Interviewer: The starting design is a nanobody against a bacterial NADAR family protein.

The target sequence is MVSGFQEESWRQVREQIVLCGNFQKFLQNPPLRSFLLQTGDRILVEANPYDRIWGIGMSKYQSGIQDPGNWRGLNLLGFALMQVRTMLRSLANQGDTGW

The nanobody sequence is QVQLQESGGGLVQPGGSLRLSCAASGSIDSFNVMGWYRQDPGKGRELVALIFQIGLTIYAGSVKGRFTISRDNAKNTVYLEMSSLKPEDTAVYYCNAYRLLSPNDITEFWGQGTQVTVSS

Backbone model:
């Protein structure tokens, strides 16, 4: 049996679960949806010194946090939120928010 | 490049069923999210259903339990099975897809739409 193969499959599944769950959360919560949309095109960063997968492995108080070249983690949560923002913006594109 | 083509719309009586198809001109393996939206003239587009690459789904509350989204990667097609149709479901239905190659590289694709009319 090939157990090591499961690690890569788990990463793909986790990324999709996080994307789906966050999209659902922001779709169902108008104040959070508005807040996320108000961030425009800003790069969203999870400043967490203890999480190098979903955050950048740095606190918000560390020097150099604005430069992605200094990040110690992948920031997958920040990027998932930017993907959710893009999808939500497409829904609001007509100027009619019907939500 | 990739084009999405909807089909299966038409006129149906309340309580009826329809199956919409969205055929892609190329592989859908790289599409992280595909789905269906609908729109009345002069209004914004309303989410109907999404299907994620791994099979997770999201439905609008108004269609949950009545509509089922599915994808067939071998046929490069996404389906929307609609049952217990109501006059409120009357709209142009659009197929949509997102290719999320990287966190900063998001490409959006739309079909041209197919009309669904539910009328007694």
């Amino acid at each position: 049996m090939v157990s090591g193969f499961q690690e890569e499959s788990w990463r793909q599944v986790r990324e999709q679960i996080v994307l789906c769950g966050n999209f659902q959360k922001f779709l169902q919560n108008p104040p959070l949806r508005s807040f996320l949309l108000q961030t425009g095109d800003r790069i969203l960063v999870e400043a967490n010194p203890y999480d190098r997968i979903w955050g950048i492995g740095m606190s918000k108080y560390q020097s150099g946090i604005q430069d992605p070249g200094n990040w110690r983690g992948l920031n997958l949560l920040g990027f998932a939120l930017m993907q959710v923002r893009t999808m939500l913006r497409s829904l609001a594109n007509q100027g009619d928010t019907g939500w | 490049q990739v084009q999405l083509q909807e089909s299966g719309g038409g006129l149906v009586q309340p309580g009826g069923s329809l199956r919409l198809s969205c055929a892609a001109s190329g592989s859908i393996d790289s599409f992280n999210v595909m789905g269906w939206y609908r729109q009345d003239p002069g209004k914004g587009r309303e989410l109907v259903a999404l299907i994620f690459q791994i099979g997770l789904t999201i439905y609008a509350g108004s269609v949950k339990g009545r509509f089922t989204i599915s994808r067939d990667n071998a046929k490069n097609t996404v389906y929307l099975e609609m049952s217990s149709l109501k006059p409120e479901d009357t709209a142009v239905y659009y197929c949509n897809a997102y290719r999320l190659l990287s966190p900063n590289d998001i490409t959006e694709f739309w079909g041209q739409g197919t009309q669904v009319t539910v009328s007694s």

How does it sit?

Designer: It lies across a helical surface. Its CDR2 loop covers the target's Val13 to Gln24, CDR3 covers Phe79 to Ser90, and framework residues reach Phe23 and Leu91. Numbering is sequential along each chain, without an antibody scheme. All structures and binding changes here are computed predictions, not experimental observations.

Interviewer: Describe the change in predicted affinity from the binder mutations N32D, F52L and I54T.

Designer: It falls sharply, and no reliable pose emerges. In the starting design, Phe52 rests on the target's Leu19 and Cys20, Ile54 covers Val13 and Gln16, and Asn32 grazes Gln16. Smaller or more polar side chains may cover that helix less well. The starting design stays.

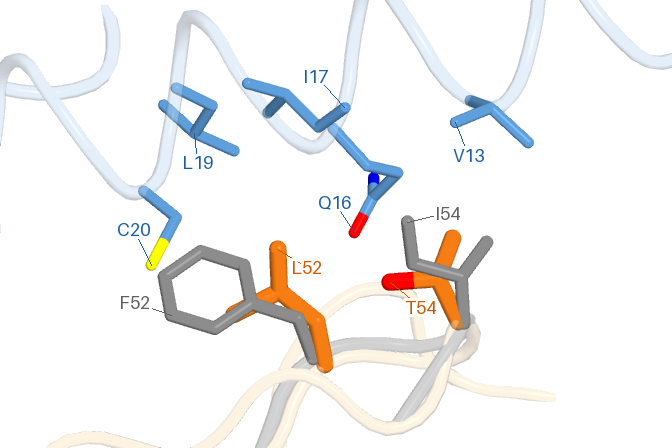
F52L and I54T, laid onto the earlier pose near the target's Val13, Gln16, Leu19 and Cys20, with old side chains gray, new ones orange and target residues blue. The close-ups each come from a single predicted structure, whose polar contacts are dashed; only those that persist from model to model count as bonds in the text.

Interviewer: Which direction does affinity move with P103R, I106L and E108I?

Designer: Upward, in the prediction. Pro103 lies against the target's Phe79 alone, whereas the long, positive Arg103 also reaches Leu76, forms a salt bridge with Glu15 and makes a backbone hydrogen bond with Gln83. Leu106 keeps the contacts with Gln83 and Thr86. Ile108 trades a hydrogen bond to Ser90 for packing against Thr86 and Ser90. The pose shifts, with the binder's Trp110 now bonding to Ser90 and its Val33 leaving Met87. Credit can't be divided, and all three carry forward.

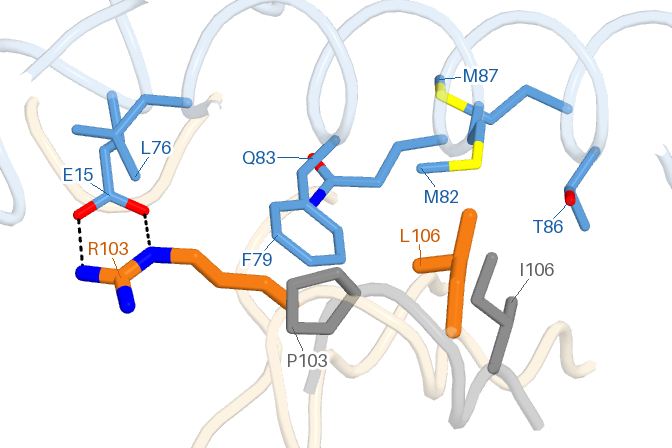
P103R and I106L beside the target's Glu15, Leu76, Phe79, Gln83 and Thr86.

Interviewer: Do I54V and I58L bring stronger binding than the best design so far?

Designer: Yes, stronger binding is predicted. Val54 keeps isoleucine's contacts with the target's Val13 and Gln16, and Leu58 still covers Cys20 and Gln24. The binder's Phe52 gains contact with Gln16, while its Gln53 loses a hydrogen bond there. Such small differences don't clearly explain the gain. Both mutations are kept.

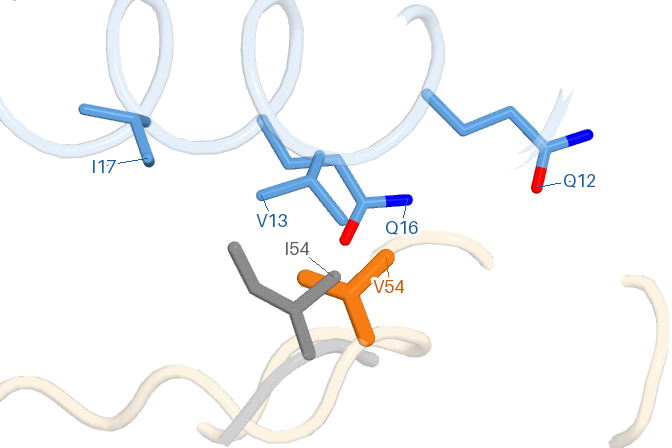
I54V beside the target's Val13 and Gln16.

Interviewer: Does binding get worse or better with L56T, Y98R and I108Y?

Designer: Much worse, most likely, and the model finds no dependable pose. Leu56 normally covers the target's Ile17 and Cys20, Tyr98 meets Met87, and Ile108 meets Thr86 and Ser90. Threonine offers less nonpolar surface, arginine brings a charge toward methionine, and tyrosine may crowd the helix. None is adopted.

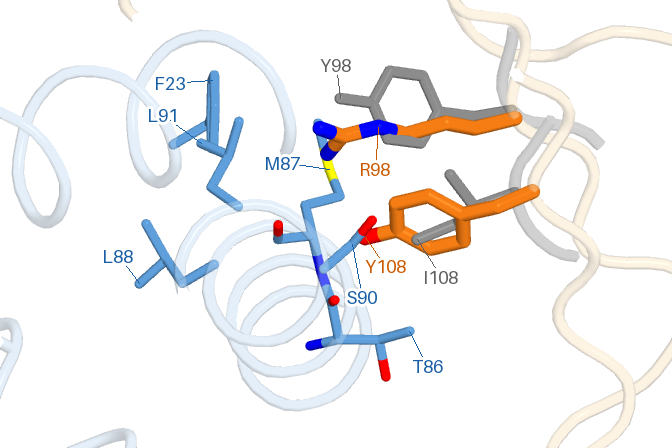
I108Y and Y98R, laid onto the earlier pose near the target's Thr86, Met87 and Ser90.

Interviewer: What happens to predicted affinity with Y98F, L100V and L106T?

Designer: It drops steeply, leaving the pose uncertain. The original residues line one target helix, Tyr98 at Met87, Leu100 at Gln83, and Leu106 at Gln83 and Thr86. Valine and threonine are shorter than leucine and might fall short of it, though removing the tyrosine hydroxyl can't be judged separately.

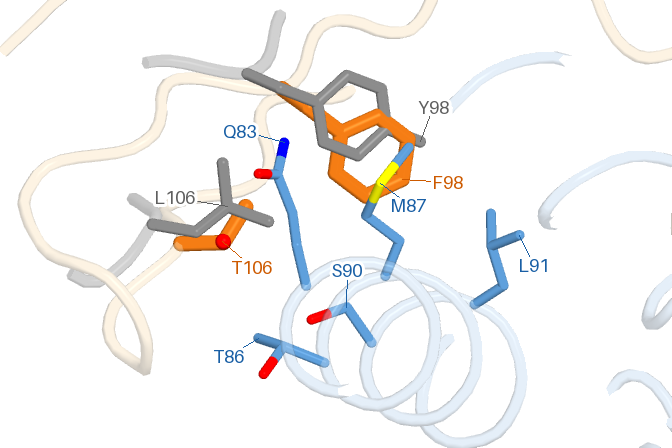
L106T and Y98F near the target's Gln83, Thr86 and Met87.

Interviewer: Which way does affinity go with V33F, F52W and Y98W?

Designer: Far downward, by prediction, with no trustworthy pose. Val33 only brushes the target's Leu19, Phe52 already fits against Gln16, Leu19 and Cys20, and Tyr98 against Met87. Enlarging all three may add more bulk than the interface can hold.

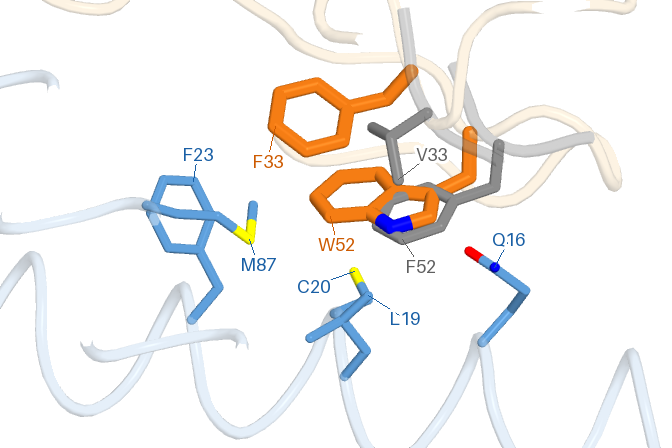
F52W and V33F near the target's Gln16, Leu19 and Cys20.

Interviewer: Do V54I, L58F and L100F strengthen binding?

Designer: No, predicted binding weakens greatly, and no convincing complex forms. Val54 ordinarily meets the target's Val13 and Gln16, Leu58 meets Cys20 and Gln24, and Leu100 meets Gln83. Isoleucine has already fitted at 54, so the rigid phenylalanine rings are the likelier trouble.

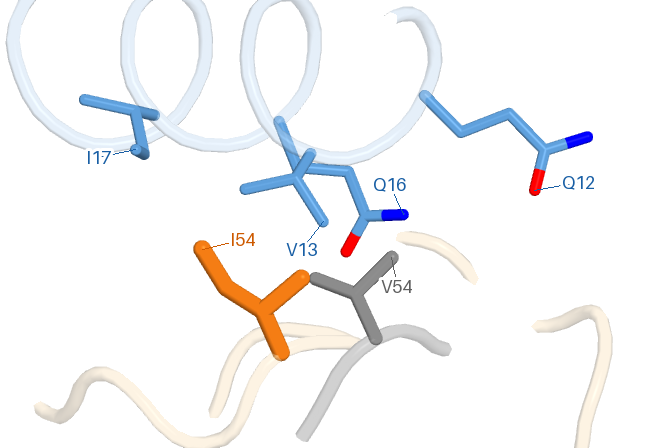
V54I near the target's Val13 and Gln16.

Interviewer: Is binding worse or better with V54T, N104L and I108T?

Designer: Most likely neither. Thr54 keeps valine's contacts, reaches the target's Gln12 and adds a hydrogen bond to Gln16. Leu104 extends asparagine's contact with Phe79 to the target's Ile43 and Met82. However, Thr108 keeps Ser90 but loses Thr86, and the binder's Arg103 leaves Leu76. Gains and losses may cancel, and the best design so far stands.

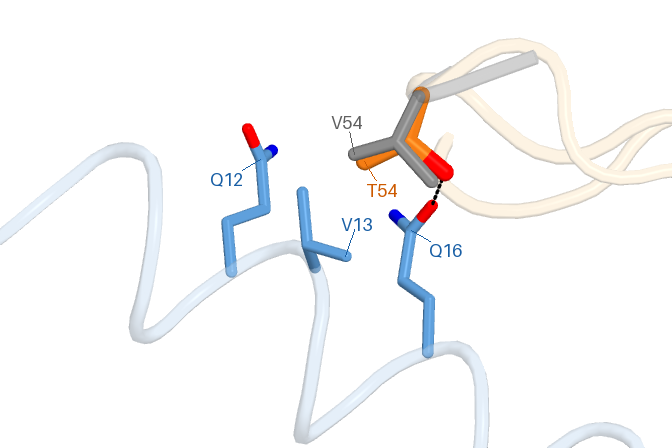
V54T beside the target's Gln12, Val13 and Gln16.

Interviewer: Describe the effect of F31P, N32Y and Y98A on predicted affinity.

Designer: It rises. Where Asn32 only grazes the target's Gln16, the broad ring of Tyr32 lies against Gln16 and Leu19. Ala98 gives up Met87, which the binder's Leu106 and Ile108 now cover, perhaps because there is more room. The binder's Arg45 gains Leu91, while its Leu100 leaves Gln83. Position 31 makes no lasting contact with either side chain. All three carry forward, their separate effects unknown.

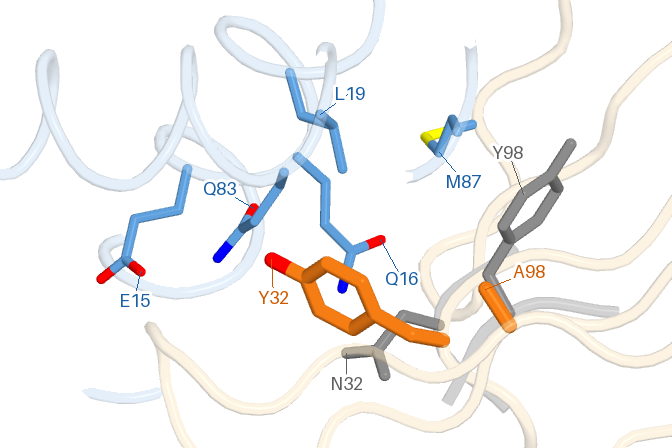
N32Y and Y98A near the target's Gln16, Leu19 and Met87.

Interviewer: Where does affinity move with Y32D, Q53I and L106I?

Designer: Steeply down, the model predicts, without a settled pose. Aspartate replaces the ring covering the target's Gln16 and Leu19 with a small charged group. Gln53 has a backbone hydrogen bond with Gln16, and Leu106 spans Gln83, Thr86 and Met87. Isoleucine branches nearer the backbone and could disturb either, although it does fit at 106 in the starting design.

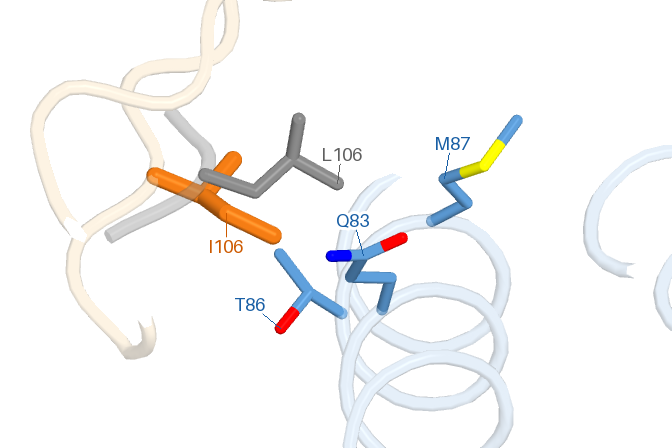
L106I, laid onto the earlier pose near the target's Gln83, Thr86 and Met87.

Interviewer: Do Y32N, T57E and L58S improve on the best design so far?

Designer: No, predicted binding weakens. Asn32 loses the target's Leu19 and hardly reaches Gln16. Glu57 loses threonine's faint contact with Cys20. Ser58 hydrogen-bonds to Gln24 but gives up leucine's packing against Cys20 and Gln24. The new bond and a few contacts gained elsewhere apparently don't repay the lost coverage.

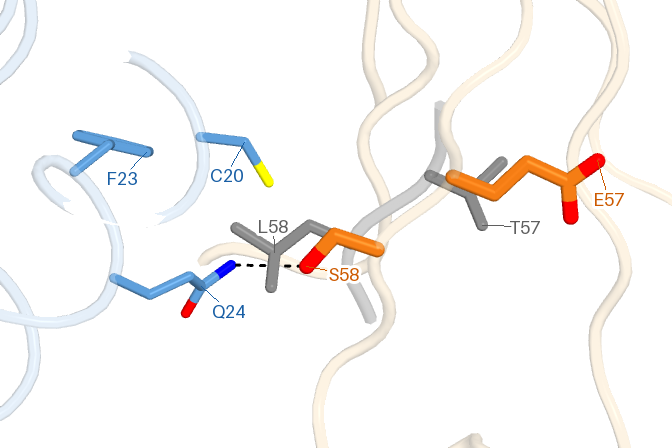
L58S and T57E near the target's Cys20, Phe23 and Gln24.

Interviewer: Does binding get worse or better with Y32M, L50T and L56H?

Designer: Probably far worse, and the pose can't be trusted. Leu50 normally rests on the target's Phe23, and Leu56 on Ile17 and Cys20. Polar threonine and histidine plausibly suit those greasy partners poorly, while flexible methionine replaces the ring over Gln16 and Leu19.

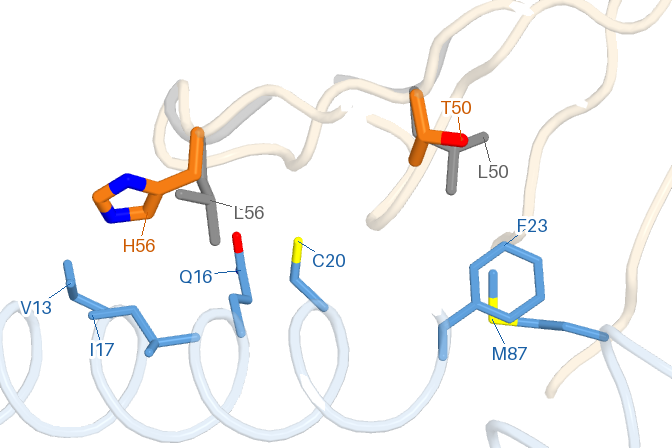
L56H and L50T, laid onto the earlier pose near the target's Ile17, Cys20 and Phe23.

Interviewer: How does predicted affinity respond to Q53Y, R103L and I108K?

Designer: It falls heavily, with no reliable placement. Leucine can't reproduce Arg103's salt bridge with the target's Glu15. Lysine puts a charge where Ile108 covers Thr86, Met87 and Ser90, and tyrosine adds bulk where Gln53 bonds with Gln16. Any of these could contribute.

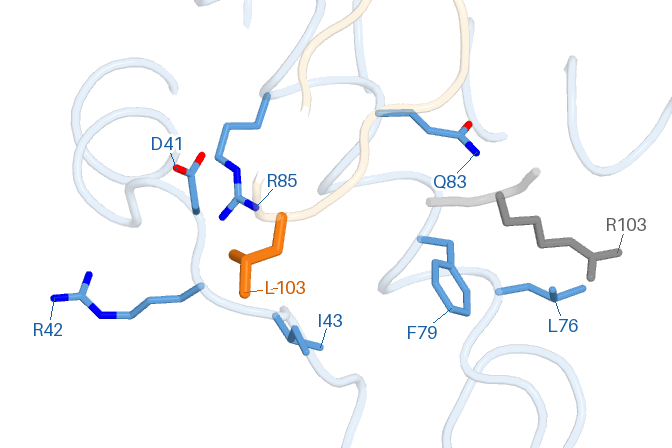
R103L, laid onto the earlier pose with the target's Leu76, Phe79 and Gln83.

Interviewer: Which direction does affinity take with Y32T, Q53R and L56I?

Designer: It stays about put in the prediction. Thr32 keeps the target's Gln16 but loses Leu19, while Ile56 keeps Ile17 and Cys20 and adds Gln16. Arg53 retains the backbone hydrogen bond, and the binder's Leu100 regains Gln83. So the tyrosine isn't indispensable, at least in this combination, but nothing carries forward.

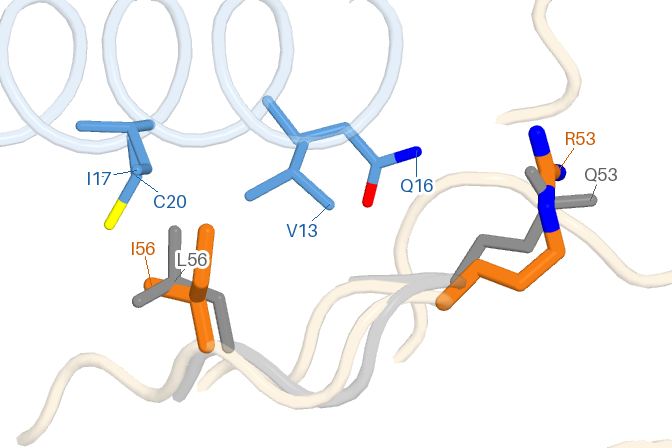
L56I and Q53R near the target's Gln16, Ile17 and Cys20.

Interviewer: Do Y32S, F52L and R103Q bring stronger binding?

Designer: No, much weaker binding is expected, with no credible pose. The variant removes both Tyr32 and Phe52, the rings sharing the target's Gln16 and Leu19. Glutamine is also shorter than Arg103 and may not reach Glu15. Both loop regions could lose their grip together.

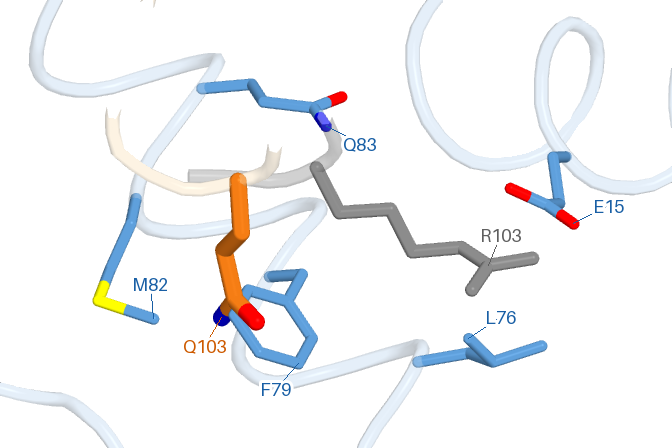
R103Q, laid onto the earlier pose near the target's Glu15, Leu76 and Phe79.

Interviewer: Is binding worse or better with F52Y, R103M and I108W?

Designer: Most likely much worse, and the pose is unresolved. Tyrosine adds a hydroxyl where Phe52 nestles against the target's Gln16, Leu19 and Cys20. Methionine might cover Leu76 and Phe79 but offers Glu15 no good partner, and tryptophan may be too large for Ile108's place along Thr86, Met87 and Ser90.

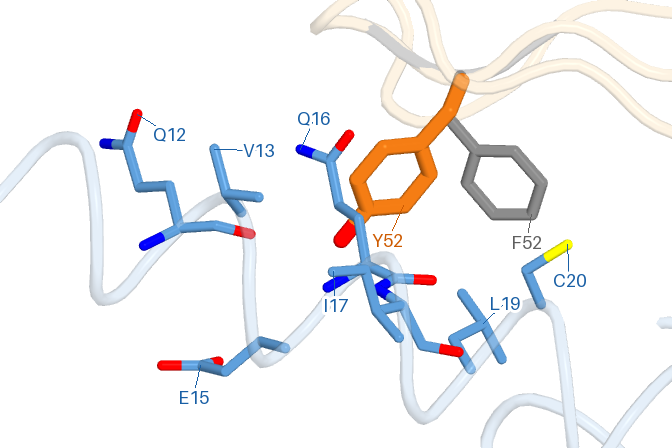
F52Y, laid onto the earlier pose near the target's Gln16, Leu19 and Cys20.

Interviewer: Describe the change in predicted affinity with V54H and R103K.

Designer: It falls sharply, and the nanobody adopts a different pose. His54 leaves the target's Val13 and Gln16 to touch Gln12 and hydrogen-bond to Glu15. Lys103 loses arginine's contacts with Glu15, Leu76, Phe79 and Gln83, merely skimming the target's Glu7 and Ile53. Keeping the positive charge doesn't preserve the arrangement, though either mutation could drive the move.

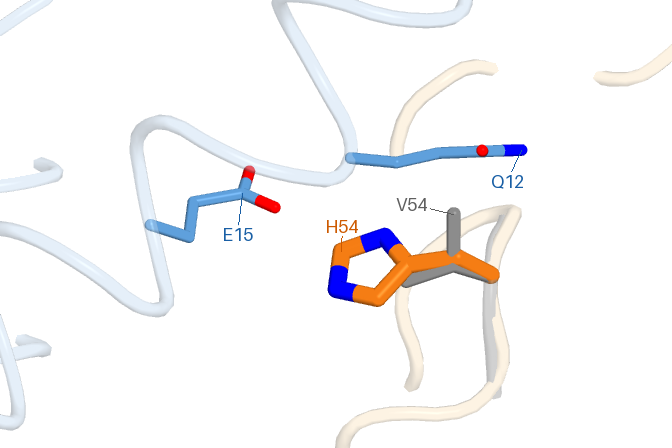
V54H near the target's Gln12 and Glu15, with the old binder laid onto the new pose.

Interviewer: Which way does affinity move with V54I and R103Y?

Designer: Essentially nowhere, as modelled. Ile54 repeats valine's contacts with the target's Val13 and Gln16. Tyr103 replaces the salt bridge to Glu15 with a hydrogen bond, while still covering Leu76 and Phe79 and keeping the backbone bond with Gln83. This suggests that reach, a flat surface and a hydrogen-bond donor matter more here than charge. The best design so far remains.

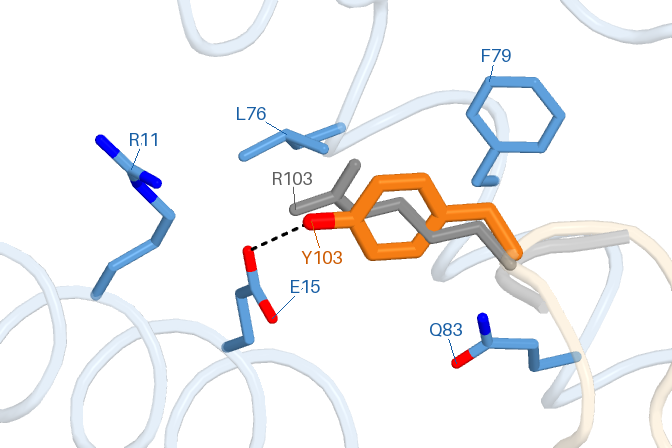
R103Y beside the target's Glu15, Leu76, Phe79 and Gln83.

Interviewer: Do Y32F, L56I and L106K produce stronger binding?

Designer: No, predicted binding is far weaker. Phe32 keeps the target's Leu19 but swaps Gln16 for Gln83, and Ile56 again adds Gln16 to Ile17 and Cys20. Lys106 loses leucine's hold on Gln83, Thr86 and Met87, and the binder's Arg103 loses Glu15, Leu76 and Phe79. With CDR3 loosening like this, the lysine is the leading suspect, though it isn't tested alone.

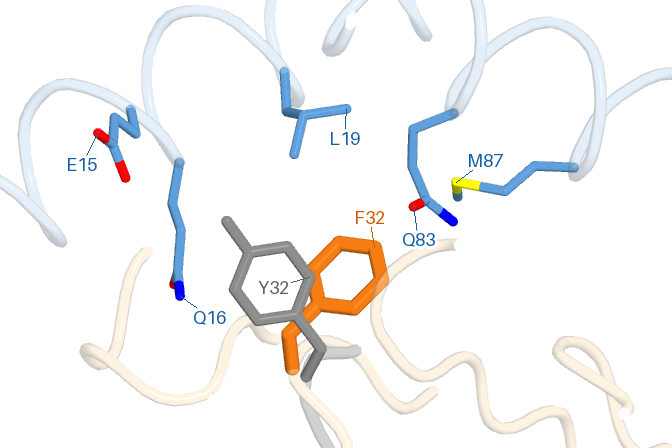
Y32F near the target's Gln16, Leu19 and Gln83.

Interviewer: Which design is best overall?

Designer: The one carrying F31P, N32Y, I54V, I58L, Y98A, P103R, I106L and E108I. It has a confidently modelled interface and is predicted to bind far better than the start.

Its sequence is QVQLQESGGGLVQPGGSLRLSCAASGSIDSPYVMGWYRQDPGKGRELVALIFQVGLTLYAGSVKGRFTISRDNAKNTVYLEMSSLKPEDTAVYYCNAARLLSRNDLTIFWGQGTQVTVSS

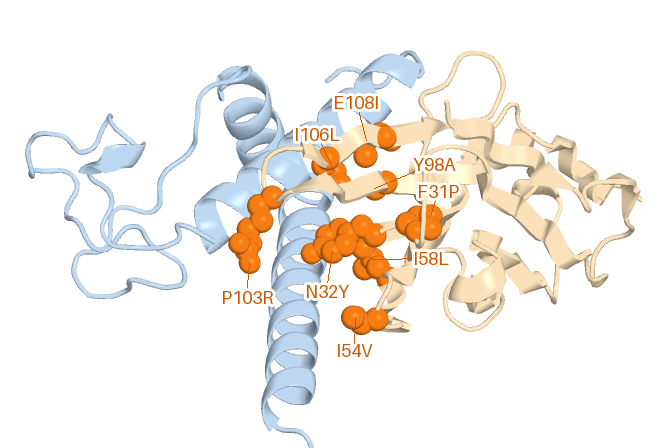
The whole final complex, with the target pale blue, the binder pale orange and side chains that differ from the start as orange spheres.

Interviewer: What does this target want from a binder?

Designer: The predictions favor close, largely nonpolar coverage of two helical stretches. Over the target's Val13 to Gln24, they favor the binder's Tyr32 and Phe52, a compact branched residue at 54, and aliphatic side chains at 50, 56 and 58.

At binder position 103, they favor arginine or tyrosine, able to cover the target's Leu76 and Phe79 while bonding to Glu15. Leu106 and Ile108, alongside a small Ala98, cover the helix around the target's Met87. The framework's Tyr37, Arg45 and Trp110 meet Leu91, and its Leu47 meets Leu27.

The predictions disfavor replacing Phe52, putting polar residues at 50, 56 or 58, aspartate at 32, lysine at 103, 106 or 108, and large rings at 108. Those cautions all come from combined mutations, so none is pinned to a single position.